How does a protein take hold of a surface crowded with acids? On this DUF2796 domain-containing protein, the site is a set of strands where aspartates and glutamates mingle with an arginine and small nonpolar side chains. Charged groups are costly to take out of water, so our binder, a nanobody, has to repay that cost wherever it covers them.

The target: MRYLKPVFPLLMTSALSAPVLAAGAHVHGRADLEIAVEAGRLEIRLAGPLDGFVGFEHRPRDDAQRAALAAALAALEAPGRLVEPVAEAGCRLTAADVAEPFHHDDHHDDHADPDGHAELEAEWRFTCASPDALSAITVRLGERFPRLERLEAVFVGPAGQGATTLPGGHGRVELR

The starting nanobody: EVQLVESGGGLVQAGGSLRLSCVASGILSRLFDYAWYRQPPGNERDWVATIRFKRTKYADSVKGRFTVSRDNAKNTLYLQMNSLEPEDTATYYCWDGLRKIWGQGTLVTVSS

Predicted complex (target, then binder):
Amino acid sequence: MRYLKPVFPLLMTSALSAPVLAAGAHVHGRADLEIAVEAGRLEIRLAGPLDGFVGFEHRPRDDAQRAALAAALAALEAPGRLVEPVAEAGCRLTAADVAEPFHHDDHHDDHADPDGHAELEAEWRFTCASPDALSAITVRLGERFPRLERLEAVFVGPAGQGATTLPGGHGRVELR
Amino acid sequence: EVQLVESGGGLVQAGGSLRLSCVASGILSRLFDYAWYRQPPGNERDWVATIRFKRTKYADSVKGRFTVSRDNAKNTLYLQMNSLEPEDTATYYCWDGLRKIWGQGTLVTVSS
Repeated sequence: MRYLKPVFPLLMTSALSAPVLAAGAHVHGRADLEIAVEAGRLEIRLAGPLDGFVGFEHRPRDDAQRAALAAALAALEAPGRLVEPVAEAGCRLTAADVAEPFHHDDHHDDHADPDGHAELEAEWRFTCASPDALSAITVRLGERFPRLERLEAVFVGPAGQGATTLPGGHGRVELR
Repeated sequence: EVQLVESGGGLVQAGGSLRLSCVASGILSRLFDYAWYRQPPGNERDWVATIRFKRTKYADSVKGRFTVSRDNAKNTLYLQMNSLEPEDTATYYCWDGLRKIWGQGTLVTVSS
């Protein structure tokens, strides 16, 4: 018994391309701040989605975006009052390390970075002359980076540990 | 106080696999180093792997065979060890870089 199969023009449903990076799948405006205190040393680390610092999460596509990224990195490399231990503690910044969110990407085609949520990371180390006076840190990151809507801060030190939320990315972190 | 407890060690044949766990009794830092070290019998404690935020690093002797990972919801650090060799025989320790504390260790023995 022979079956004659009709030739159907099979119109494949166009699968929309595999989901491009879902930029809305992460928490915009949130960053983590972690604070470690030991003897006369203070270490502060920051990380969060790049959007909170510059307003985009992809490799810069024009001169304005390149300038915005460079300015954000420069501000974090010399934080000044953006991250300010209480004056009584006599803390001096001894190192600042800001990780470049984009490595050398030598692709011939300048596509958006569809699979990555670029994150900005910073590390600050201080030496404090009067560590017993180190009661708090004032954070002003949200004043410089108004897209930072919330910082989740955690501290560990000789007085114990704690967590606090800084709405608007600014405020005082009590270390006691 | 925060404590670290390792588990998952045991005896395994060369070429086999084990997964070690390190459970923290407190908040697992995202931004400070968590690391695995190992101490072979009669030797110094050697660095194996580090995880910090989204970055991992490995000792040359374990690259491509070992994978460090974490589950923050469970306050747990993992070490997946594949293609085990007799030279991997050691007590394995986890280390919390935020608090600078060690776990008690878990023994891994790899027989030929």

Every structure and binding outcome here is computed, not measured. Numbering runs sequentially along each chain, with no antibody scheme, and all swaps are in the binder.

Would L98→E hurt the binder's grip? This CDR3 leucine rests against the target's A36 and V156. Yes, predicted binding weakens sharply, and the mutant finds no reliable pose. A carboxylate probably sits badly on two nonpolar side chains amid so many acids. The starting design remains the current lead.

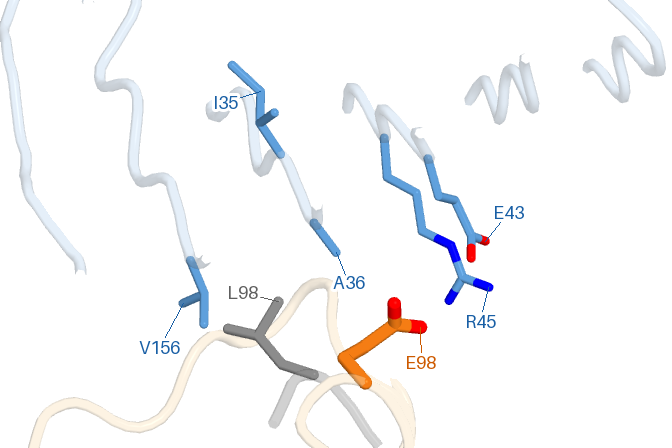
L98→E on the earlier pose, near target A36 and V156, with the old side chain gray, the new one orange and target residues blue. Here and below, any dashes link polar atoms that lie close in one sampled model; the text counts only contacts that most of the models share.

Does D33→E/F53→M/R55→K make a better or a worse binder? D33 in CDR1 only grazes target R45. In CDR2, F53 lies on target A47, E119 and E121, and R55 pairs with that same E121. A better binder, by prediction, and it becomes the current lead. E33 now forms a salt bridge with target R45, plausibly thanks to its extra methylene. M53 still covers target A47 and E121, and K55 preserves the charge pair. As the pose shifts, binder R52 gains a bridge to target E121, while binder K54 loses one to target E119. No single swap can claim the credit.

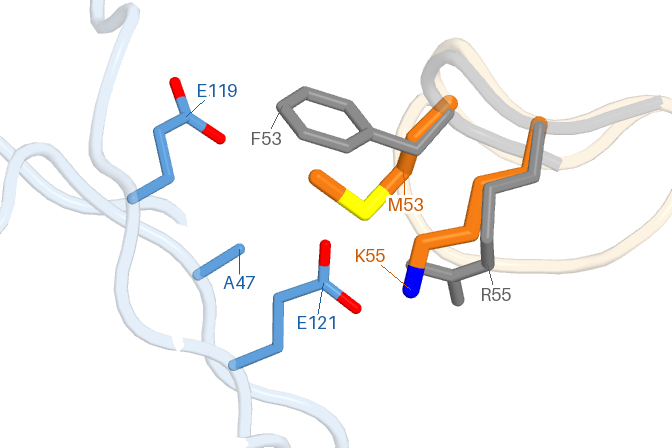
F53→M/R55→K near target A47, E119 and E121, with the old binder laid onto the new pose.

True or false: S29→R/F32→Y/E33→D would outperform the current lead? In CDR1, S29 hydrogen-bonds to target E34, F32 nestles among target E34, A36, E43 and R45, and E33 has its new bridge. False, it is predicted to fall far short. R29 makes a backbone hydrogen bond to target E34, but Y32 only brushes target R45, D33 has no bridge, and binder L31 and R99 lose some packing. The tyrosine hydroxyl may fit poorly here, though any of the swaps could contribute.

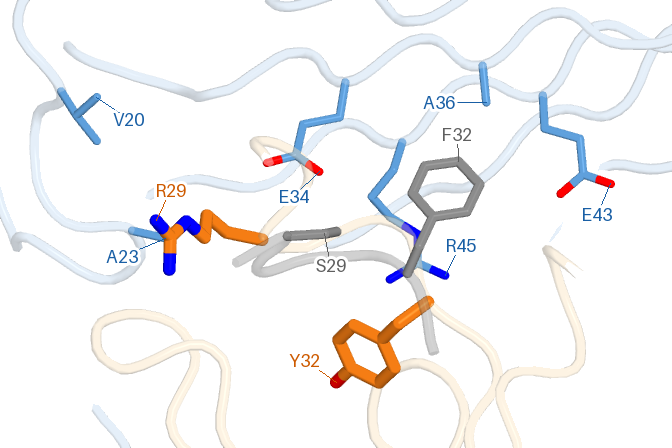
S29→R/F32→Y with target E34, A36, E43 and R45.

Would R30→G/E33→D/M53→F tighten or loosen the grip? Binder R30, in CDR1, bridges to target D32 and E119, E33 pairs with target R45, and M53 covers target A47 and E121. Loosen it, the prediction says. G30 retains a backbone hydrogen bond to target E34, F53 meets target A47 and E119, and D33 scarcely reaches target R45. The missing charge pairs likely outweigh the contacts gained, binder I27 with target V154 and binder K54 with target E119.

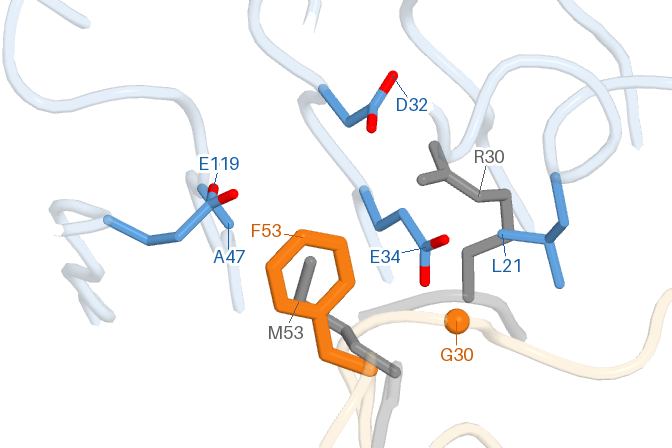
R30→G/M53→F near target D32, E34, A47 and E119, with the old binder laid onto the new pose.

Would R99→L hurt the binder's hold? This CDR3 arginine leans on target V156 and hydrogen-bonds to target Q161. No, it improves predicted binding, and this mutant becomes the current lead. L99 stays on the valine without the hydrogen bond. In the shifted pose, binder R30 gains a hydrogen bond to the backbone of target A47, and binder K100 loses its bridge to target E38. The gain belongs to this one swap, perhaps because leucine covers a nonpolar spot without drawing a charge out of water.

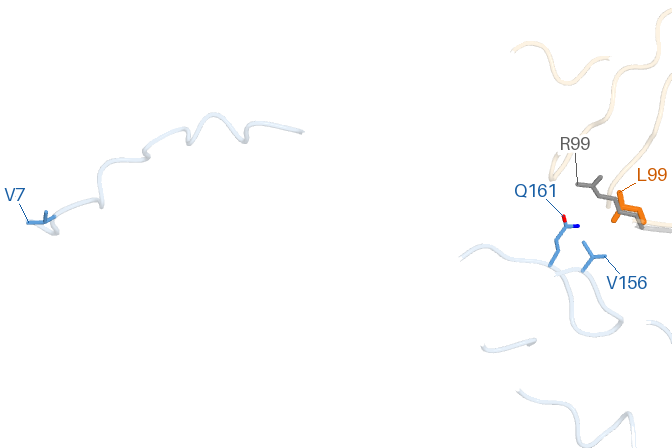
R99→L beside target V156 and Q161.

Is the binder better or worse with L28→H/F32→I? L28 in CDR1 has no lasting contact, whereas F32 sits among target E34, A36, E43 and R45. Much worse, as computed, with no dependable pose. Suspicion falls on the swap at the interface, since branched isoleucine may be a poor substitute for a flat ring.

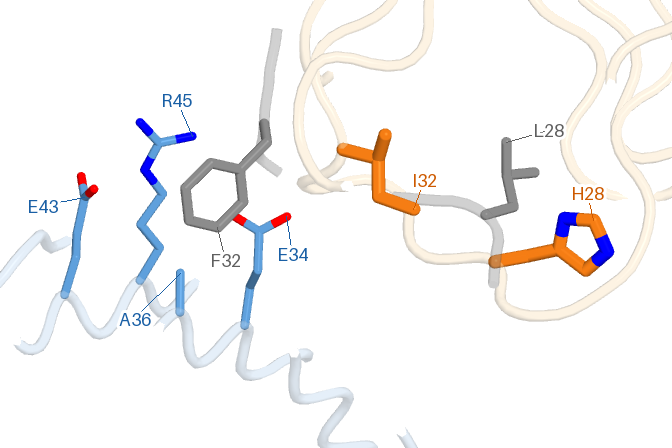
L28→H/F32→I with target E34, A36, E43 and R45.

True or false: I27→L/S29→F/L31→D would beat the current lead? I27 has no steady partner at this stage, and S29 bonds to target E34. L31 lies across target D32, E34, R45, L46 and A47, with backbone hydrogen bonds to E34 and R45. False, predicted binding is far poorer, and no trustworthy pose emerges. Aspartate probably puts negative charge between two target acids, while phenylalanine removes the serine's hydroxyl.

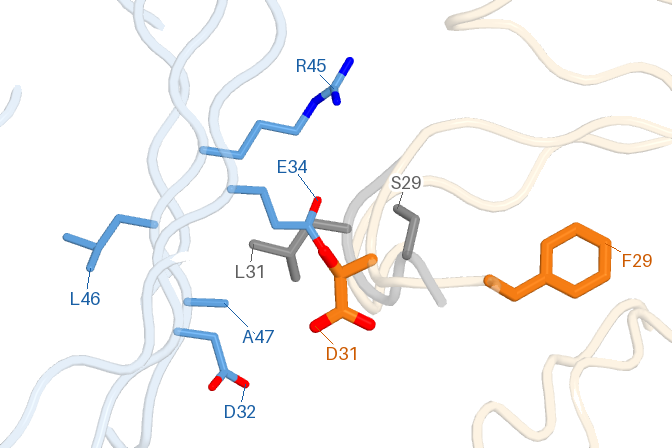
S29→F/L31→D with target D32, E34, R45, L46 and A47.

Would L31→D/F32→E/K55→V tighten the hold or loosen it? L31 and F32 together cover the area around target E34 and R45, and K55 pairs with target E121. Loosen it greatly, by prediction, leaving no credible pose. Adding two acids and removing a base likely brings repulsion where there was nonpolar packing.

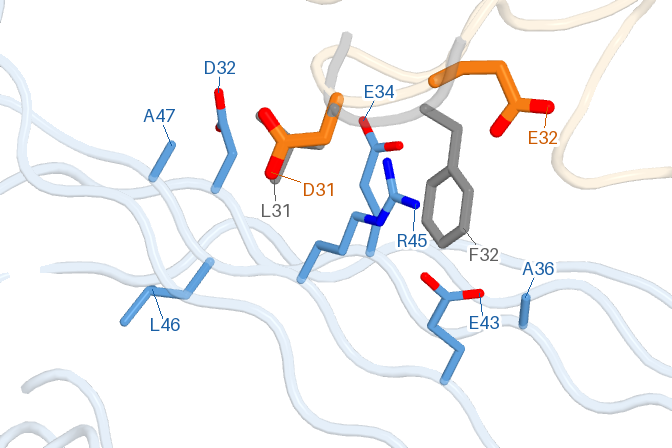
L31→D/F32→E on the earlier pose, near target D32, E34, E43 and R45.

How would you judge L28→F/L99→M, better or worse? L28 makes no persistent contact, and L99 rests on target V156. A better binder is predicted, and both swaps go forward into the current lead. The pose shifts, yet F28 has no steady partner either, and M99 rests on the same valine. These contacts do not explain the gain.

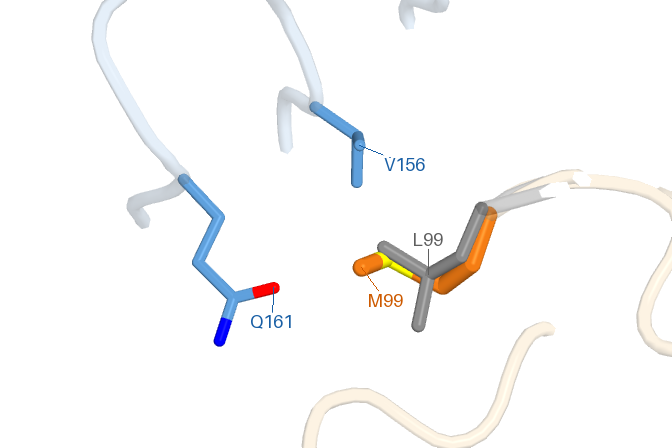
L99→M beside target V156 and Q161.

Would F28→L/F32→W/E33→D hurt the grip? F28 has no regular contact, F32 occupies its patch around target A36, and E33 pairs with target R45. Yes, modelled binding weakens severely. W32 touches the same residues as phenylalanine, while neither L28 nor D33 holds a contact. Elsewhere, binder R52 trades target E121 for E123, binder K100 regains target E38, and binder R30 loses its bond to target A47. The larger ring may displace the loop, but the other two swaps also undo parts of earlier gains.

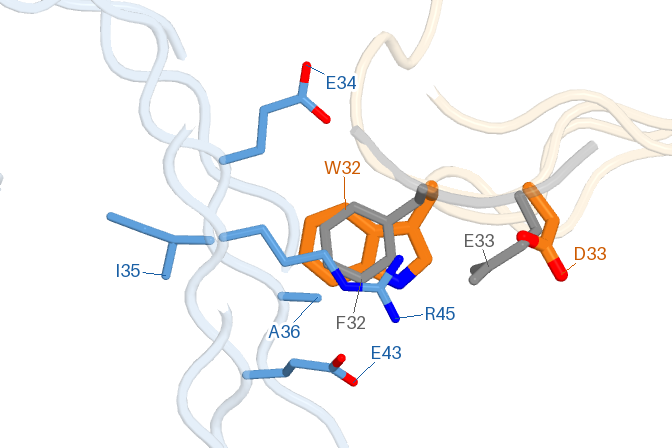
F32→W/E33→D with target E34, A36, E43 and R45.

True or false: S29→R/R30→G/M53→F would outdo the current lead? S29 bonds to target E34, binder R30 engages target D32, E34, A47 and E119, and M53 covers target A47 and E121. False, it is expected to do far worse, and its pose is uncertain. Losing the arginine's salt bridges is a likely cause, and an arginine placed one position earlier apparently does not compensate.

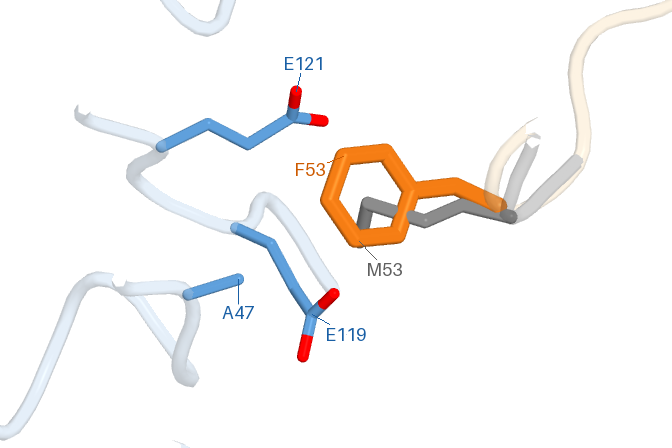
M53→F on the earlier pose, near target A47, E119 and E121.

Does F32→H/M53→H tighten or loosen the grip? F32 lies against target E34, A36, E43 and R45, and M53 against target A47 and E121. It loosens the predicted grip a great deal. H53 keeps the packing and adds a hydrogen bond to target E119, but H32 makes only a backbone hydrogen bond to target E34. Binder R30 and L31 lose their own backbone bonds to that glutamate, despite some new packing nearby. The smaller, more polar ring at position 32 seems unable to keep CDR1 seated.

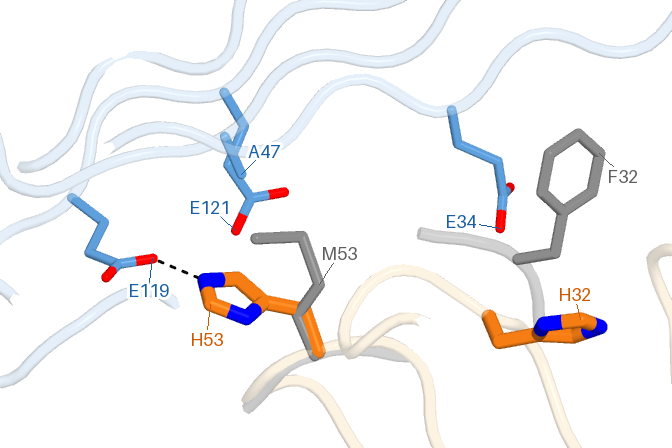
F32→H/M53→H near target E34, A47, E119 and E121, with the old binder laid onto the new pose.

Would F32→W/M53→F/M99→R harm binding? F32 sits by target A36, M53 by target A47 and E121, and M99 on target V156. Yes, the computed loss is large. W32 keeps the ring's partners, F53 meets target A47 and E119, and R99 adds a hydrogen bond to target Q161 while staying on the valine. Binder R30, however, loses its links to target A47 and E119. The bulkier rings may nudge it away, and the mutant also restores an arginine whose removal helped earlier.

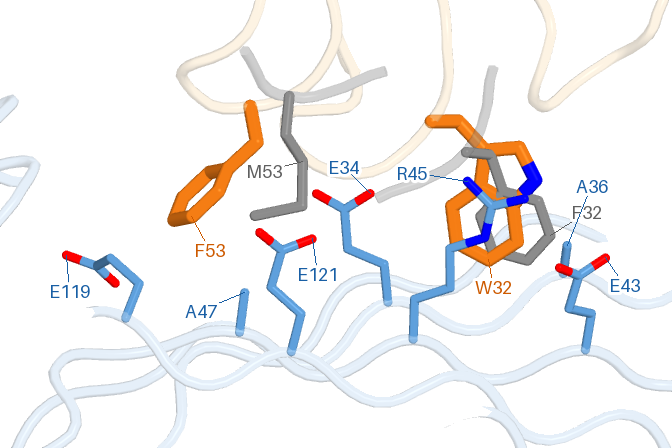
F32→W/M53→F with target A36, R45, A47, E119 and E121.

Do we get a better or a worse binder from S29→N/F32→Y/L98→V? S29 bonds to target E34, F32 and L98 both touch target A36, and L98 also reaches target V156. A far worse one, by prediction, with no pose firm enough to read. Valine may be too short, and asparagine or tyrosine too large, but we cannot separate these effects.

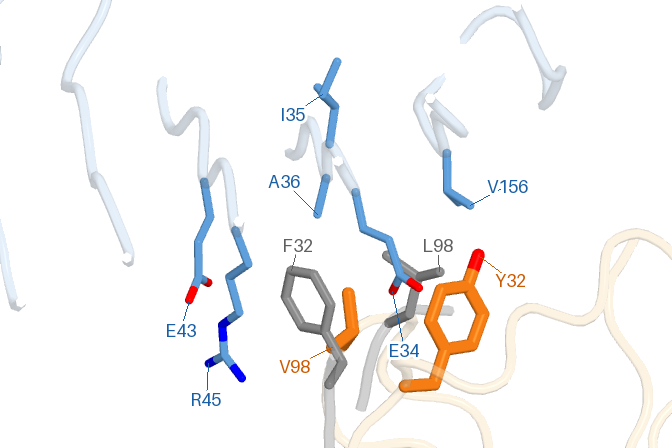
F32→Y/L98→V on the earlier pose, near target E34, A36, R45 and V156.

True or false: S29→N/M99→V would outperform the current lead? S29 offers its hydrogen bond to target E34, and M99 covers target V156. False, predicted binding drops steeply, and no convincing pose remains. Asparagine may not reproduce serine's geometry, or valine may lack the reach that arginine, leucine and methionine have at position 99.

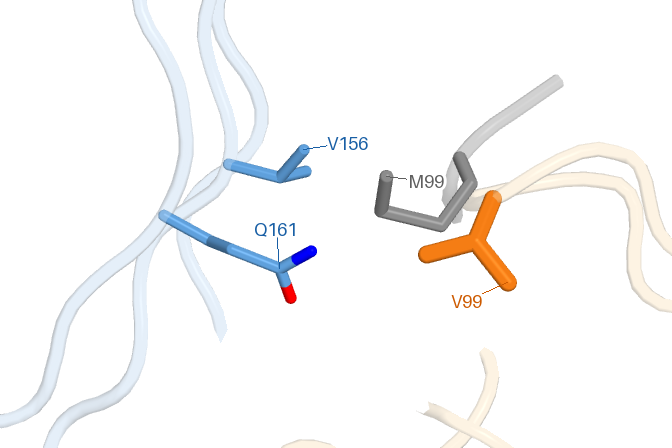
M99→V beside target V156 and Q161.

Would R30→Y/F32→I tighten or loosen the hold? Binder R30 bridges to target D32 and E119, and F32 lies among target E34, A36, E43 and R45. Loosen it drastically, as modelled, and the mutant cannot be placed with confidence. Giving up a well-paired positive charge and a well-seated ring together probably leaves CDR1 too little support.

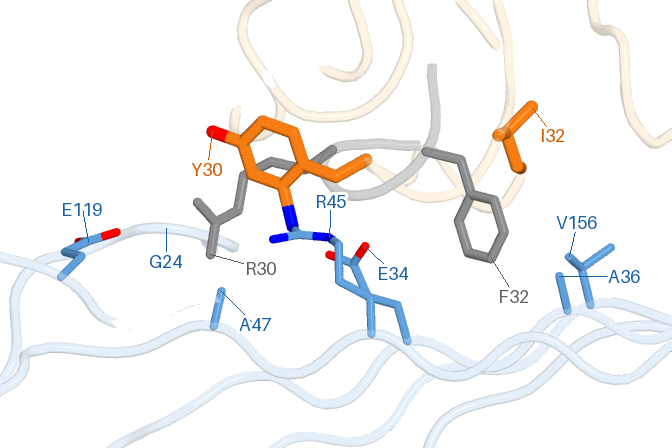
R30→Y/F32→I with target E34, A36, R45, A47 and E119.

The best design overall therefore carries L28→F/D33→E/F53→M/R55→K/R99→M, and it is predicted to bind far better than the start, with a confidently modelled interface.

Its sequence: EVQLVESGGGLVQAGGSLRLSCVASGIFSRLFEYAWYRQPPGNERDWVATIRMKKTKYADSVKGRFTVSRDNAKNTLYLQMNSLEPEDTATYYCWDGLMKIWGQGTLVTVSS

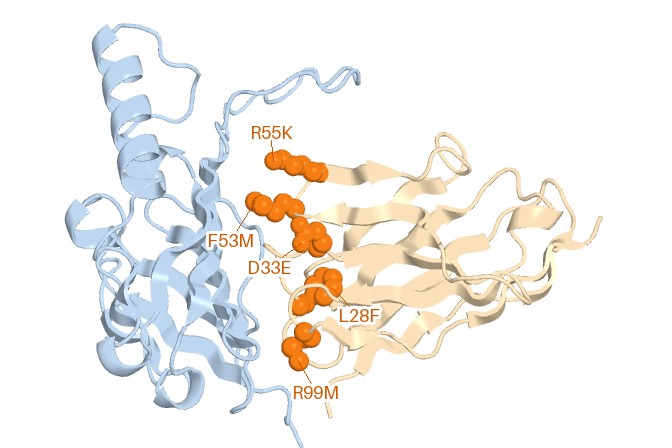
The whole final complex, with the target pale blue, the binder pale orange and the side chains that differ from the start as orange spheres.

So what does this target want? The predictions favor an interface centered on CDR1: a small S29 to hydrogen-bond with target E34, a positive R30 for target D32 and E119, nonpolar L31 and F32 across the strands, and an E33 long enough to reach target R45. Binder I27 adds packing on target V154 and Q161. In CDR2 they favor a flexible M53 over target A47, with positive R52 and K55 beside target E121. In CDR3 they favor nonpolar side chains on target V156, leucine at 98 and methionine or leucine at 99.

They disfavor acids at binder positions 31, 32 and 98, larger residues at 29, and the loss of the arginine at 30. Every mutant that replaces F32 fares far worse, even with another aromatic ring. Only L98→E and R99→L are tested alone, so the firmest advice is to keep those two positions nonpolar, while the rest is inferred from swaps made together.